# Reading antibody mutations against an SMI1/KNR4 family protein

Target, an SMI1/KNR4 family protein from Actinomycetes: MSRIAELWAAGDVPEWDGLYRADGSAREVEIDSAALSWFDLGAPLDLEELLRGDPEGMTTYGIHPDCFAELPDGSGFVCGGDGAHGSEGFFARLDTDRNLVWVVSMGDSNPFEKVEVHGTAARFFNSLGNSIEIDLTDHDFQL

Starting antibody Fv, with heavy (HC) and light (LC) chains each numbered sequentially: VH: QVQLVQSGAEVKKPGASVKVSCKAFGYTFTDYSIHWVRQAPGQGLEWVGWIDPEDGDTNYAQKFQGRVTMTRDTSISTAYMELSRLRSDDTAVYYCARTGDPPGVLLIWGQGTMVTVSS VL: DIQMTQSPSSVSASVGDRVTIACRASESILNQLNWYQQRPGKAPQLLIYAAKKLESGVPSRFSGSGSGTDFTLTINSLQPEDFATYYCQQGFITPLTFGGGTKLEIK

All structures and binding outcomes here are computed predictions, not measurements.

## Design 1

Claim: the variant with LC L30I, Q32Y and I93L and the starting design are predicted to bind about equally. True or false?

Prediction: False; the variant binds far worse, so the start remains the incumbent, the best design so far. Originally, LC L30 in CDR-L1 rests against target W8 and R98, LC Q32 against target I63, and LC I93 in CDR-L3 against target F68. The variant cannot be placed reliably on the target, and no single mutation can be blamed.

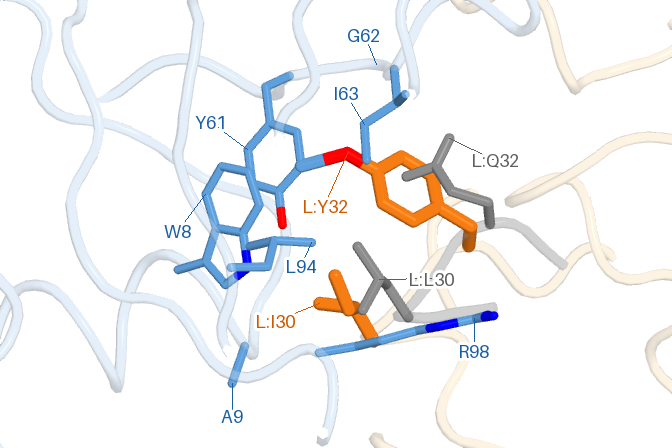
LC L30I and Q32Y near target W8, I63 and R98, with old side chains gray, new ones orange and target residues blue. The close-ups each come from a single predicted structure, whose polar contacts are dashed; the discussion ignores those that don't recur across predictions.

## Design 2

Does the LC I93W variant retain less predicted affinity than the incumbent?

Prediction: Yes, far less. Isoleucine sits against target F68, while tryptophan leaves the binding mode uncertain. Its large double ring may not fit there.

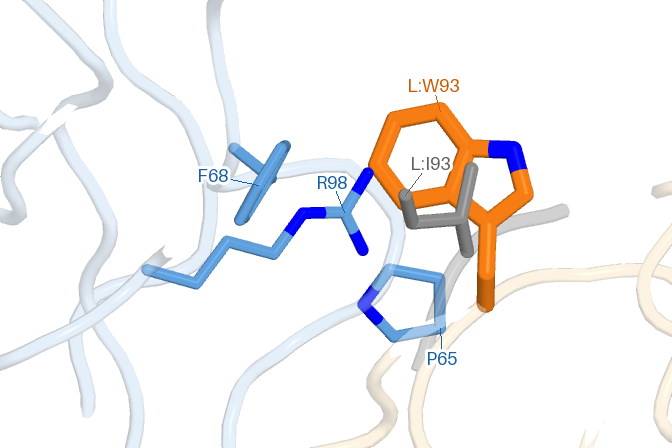
LC I93W near target P65, F68 and R98.

## Design 3

If HC P102K, LC K53L and LC F92L were the only differences from the incumbent, would modelled binding remain the same?

Prediction: Yes, roughly, and the incumbent stays. In CDR-H3, HC P102 only grazes the target, whereas lysine forms a salt bridge with target D82 and a hydrogen bond to the G83 backbone. In CDR-L2, LC K53L gives up a salt bridge to target D12 and a hydrogen bond to T60. LC F92L loses contact with target R98. Gains and losses may cancel.

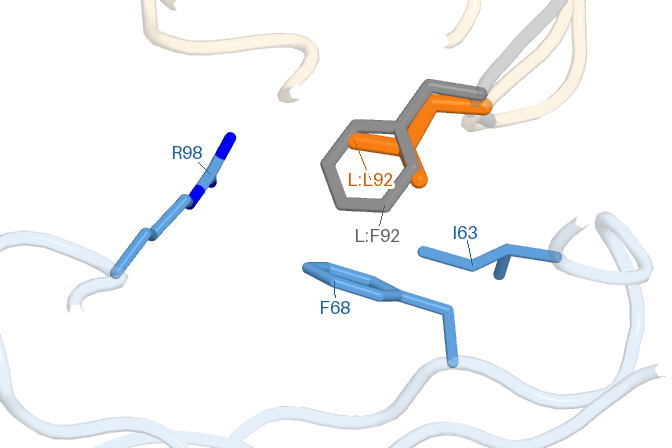
LC F92L near target I63, F68 and R98.

## Design 4

True or false: LC N31M weakens predicted binding.

Prediction: False; binding becomes much stronger, and this design is the new incumbent. The CDR-L1 asparagine only brushes target A10, G11 and Y61, while methionine settles against A10 and G11. A longer, nonpolar side chain probably covers these small residues better.

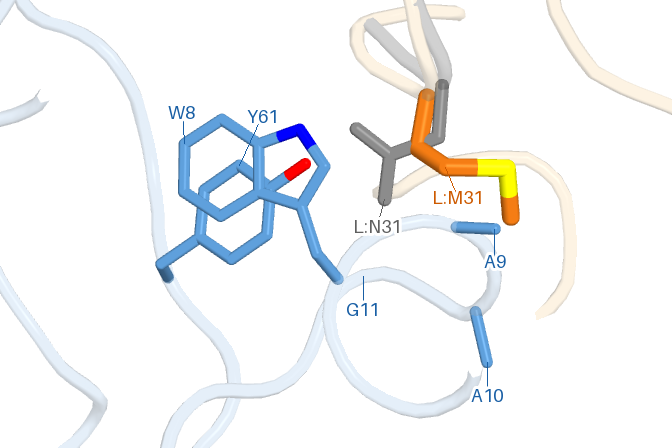
LC N31M near target A10, G11 and Y61.

## Design 5

Claim: the LC L30R variant and the incumbent are expected to bind about equally. True or false?

Prediction: False; the variant binds far worse and is dropped. LC L30 lies against target R98, and with arginine no dependable binding mode emerges. Placing one positive charge beside another is a plausible cause.

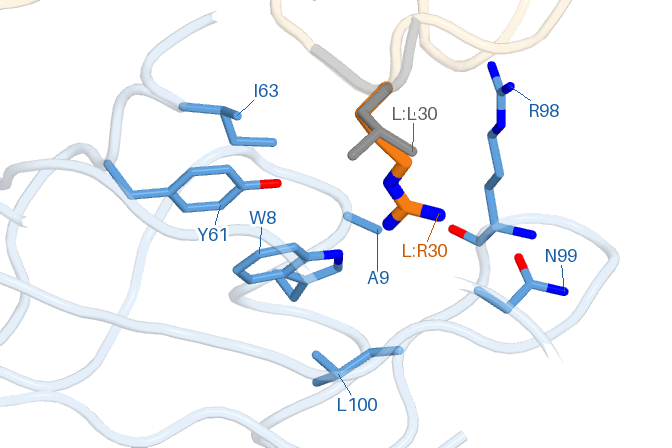
LC L30R, laid onto the incumbent's pose, near target W8, I63 and R98.

## Design 6

Does the HC S33Y variant retain less computed affinity than the incumbent?

Prediction: No, it holds much more and becomes the incumbent. The CDR-H1 serine makes no consistent contact. Tyrosine reaches target H64, packing against it and forming a hydrogen bond, which suggests that both ring and hydroxyl are useful. Elsewhere, LC T94 gains a backbone-to-backbone hydrogen bond with target P65 and a hydrogen bond to D66.

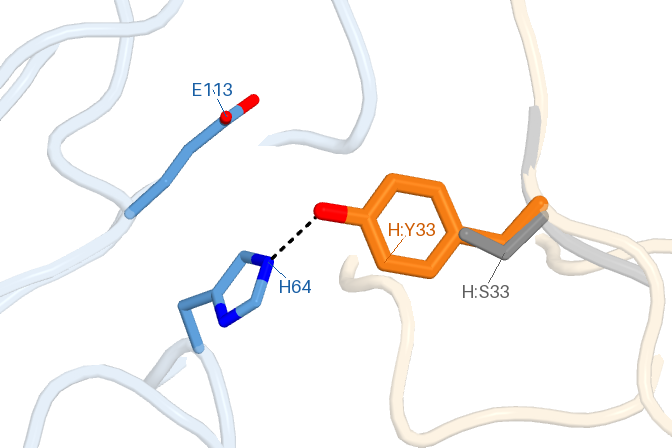
HC S33Y near target H64 and E113.

## Design 7

If LC L30K were the only difference from the incumbent, would predicted binding remain the same?

Prediction: No, it would fall sharply, so leucine stays. As with arginine, a positive side chain replaces the leucine touching target R98, and the complex cannot be modelled with confidence. Charge repulsion or lost nonpolar packing could explain both results.

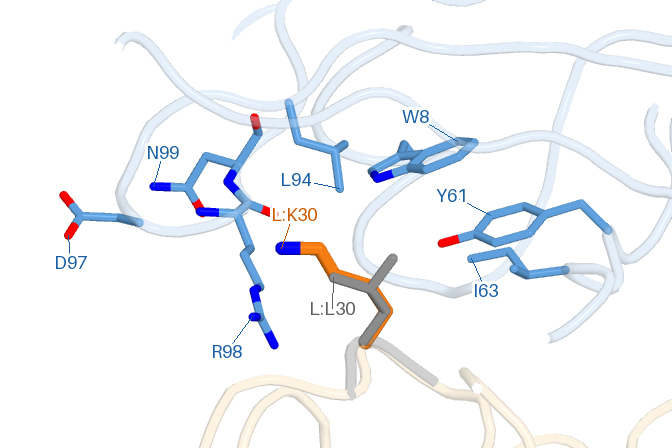
LC L30K, laid onto the incumbent's pose, near target I63, L94 and R98.

## Design 8

True or false: LC F92L alone makes the antibody a weaker binder in the model.

Prediction: False; binding barely shifts, and the incumbent stays. Phenylalanine touches target I63, F68 and R98. Leucine keeps the two hydrophobic partners, which may be all this position needs. Contacts also shuffle elsewhere: for instance, HC Y33 moves its hydrogen bond from target H64 to D66.

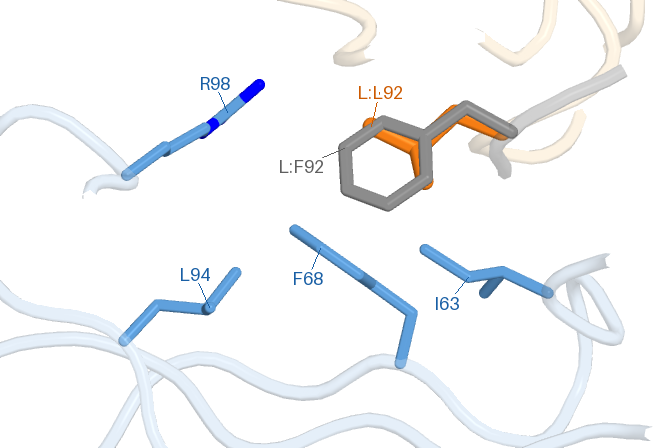
LC F92L near target I63, F68, L94 and R98.

## Design 9

Claim: the variant with HC P102F, HC P103K and LC M31V and the incumbent are predicted to bind about equally. True or false?

Prediction: False; the variant binds better, and all three mutations carry forward. HC P102 leans only on target G62, whereas phenylalanine spreads across T60, Y61, G62, D82, G83 and A84. HC P103K keeps contact with target H64, loses P65 and adds a salt bridge to D82. LC M31V gives up the packing against target A10 and G11, while LC K53 gains a salt bridge to target D12. The CDR-H3 gains plausibly outweigh the losses, though this design isolates none of the mutations.

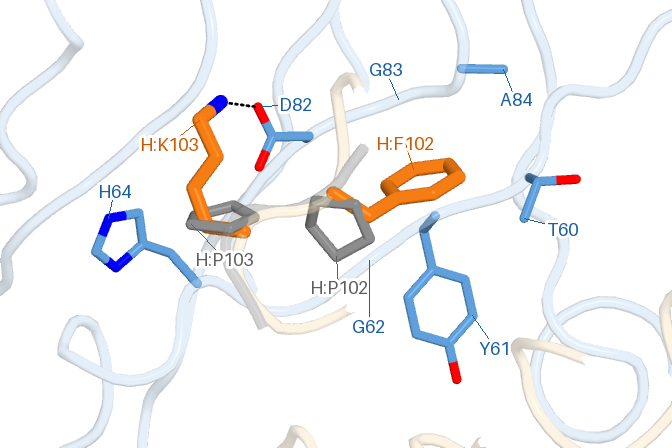
HC P102F and P103K near target Y61, G62, H64 and D82.

## Design 10

Does the LC G91I variant retain less predicted affinity than the incumbent?

Prediction: No, it retains about the same, and glycine stays. Either residue at this CDR-L3 position only skims target I63 and P65, so the added bulk seems to find little use. LC V31 gains contact with target Y61, while LC T94 loses its hold on target P65.

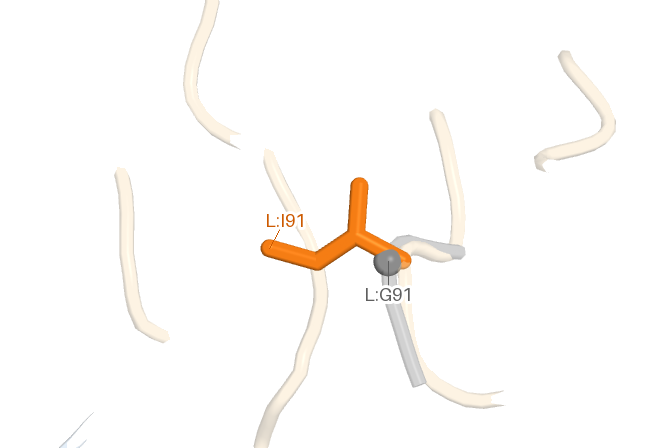
LC G91I, with no target residue close enough to be drawn.

## Design 11

If HC F102S were the only difference from the incumbent, would computed binding remain the same?

Prediction: No, it would decrease, so phenylalanine stays. Serine offers a hydrogen bond to target D82 but abandons the ring's broad packing, and HC K103 loses its salt bridge to that same aspartate. A small polar contact apparently cannot make up for these losses.

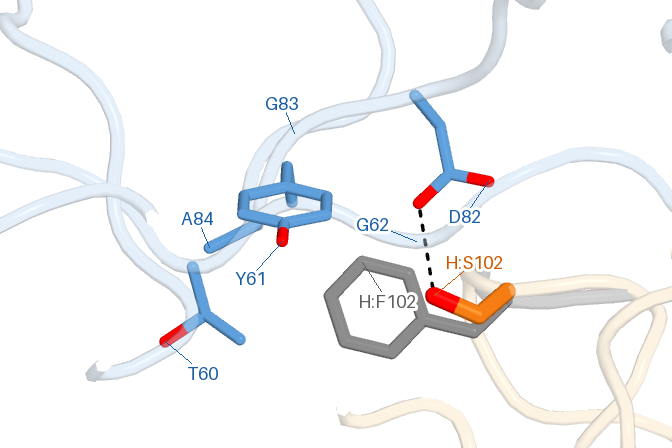
HC F102S near target Y61, G62 and D82.

## Design 12

True or false: HC F102Y, LC L30F and LC F92L together weaken predicted binding.

Prediction: True; it becomes much weaker, and the incumbent stands. HC Y102 keeps most of the ring's packing, losing target A84 but hydrogen bonding to the T60 backbone. LC F30 adds target F68 to leucine's partners I63, L94 and R98, while LC L92 again loses target R98.

These local contacts hardly explain the drop. However, LC Q32 and T94 lose hydrogen bonds to the target backbone at I63 and P65, so added bulk may displace the light chain. LC F92L is neutral in Design 8, which casts suspicion on the other two mutations without separating them.

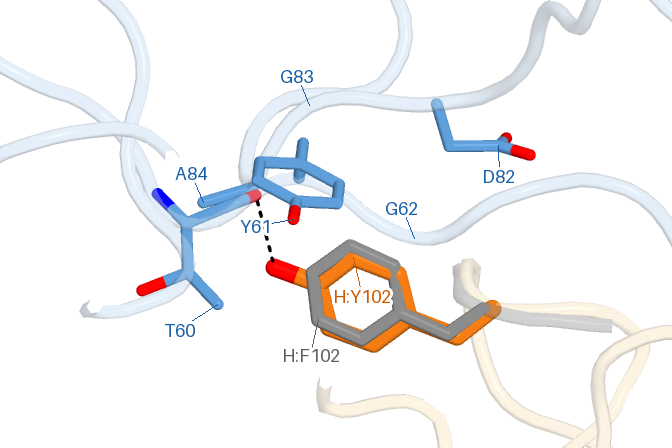
HC F102Y near target T60, Y61, D82 and A84.

## Design 13

Claim: the variant with HC W50N, LC K53D and LC I93S and the incumbent are expected to bind about equally. True or false?

Prediction: False; the variant binds far worse and is set aside. In CDR-H2, HC W50 covers target H64, P65 and D66, while asparagine makes no lasting contact. LC K53D keeps a hydrogen bond to target T60 but loses its packing and the salt bridge to target D12. LC I93S lets go of target F68. Any of these losses could contribute.

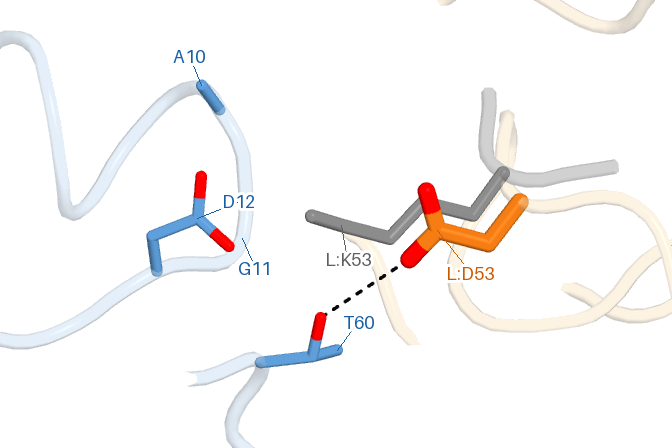
LC K53D near target G11, D12 and T60.

## Design 14

Does the LC F92M variant retain less modelled affinity than the incumbent?

Prediction: No, it retains about the same, and phenylalanine stays. Like leucine, methionine keeps target I63 and F68 and loses R98, again suggesting that hydrophobic contact matters more here than an aromatic ring.

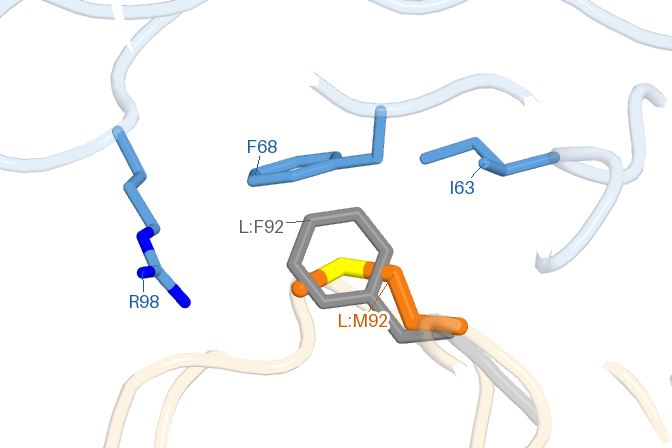
LC F92M near target I63, F68 and R98.

## What the target wants

The best overall is Design 9, predicted to bind far better than the start, from which it differs by HC S33Y, P102F and P103K and LC N31V.

Its sequence: VH: QVQLVQSGAEVKKPGASVKVSCKAFGYTFTDYYIHWVRQAPGQGLEWVGWIDPEDGDTNYAQKFQGRVTMTRDTSISTAYMELSRLRSDDTAVYYCARTGDFKGVLLIWGQGTMVTVSS VL: DIQMTQSPSSVSASVGDRVTIACRASESILVQLNWYQQRPGKAPQLLIYAAKKLESGVPSRFSGSGSGTDFTLTINSLQPEDFATYYCQQGFITPLTFGGGTKLEIK

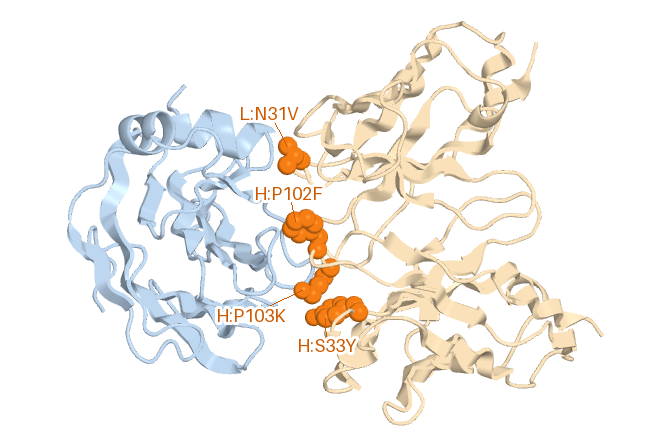
The final complex, with the target pale blue, the antibody pale orange and side chains that differ from the start as orange spheres.

On the heavy chain, the predictions favor tyrosine at HC 33 against target H64 and phenylalanine at HC 102 across target T60–G62 and D82–A84. HC W50 over target H64–D66, and lysines at HC 103 and LC 53 facing target D82 and D12, also look suitable, although they are tested only in combinations.

On the light chain, the predictions favor moderately sized hydrophobic residues: leucine at LC 30 beside target R98 and isoleucine at LC 93 against target F68. LC 92 accepts phenylalanine, leucine or methionine. At LC 31, methionine beats asparagine, while valine's own effect is unknown. The predictions argue against positive charge at LC 30, tryptophan at LC 93 and shrinking HC 102 to serine.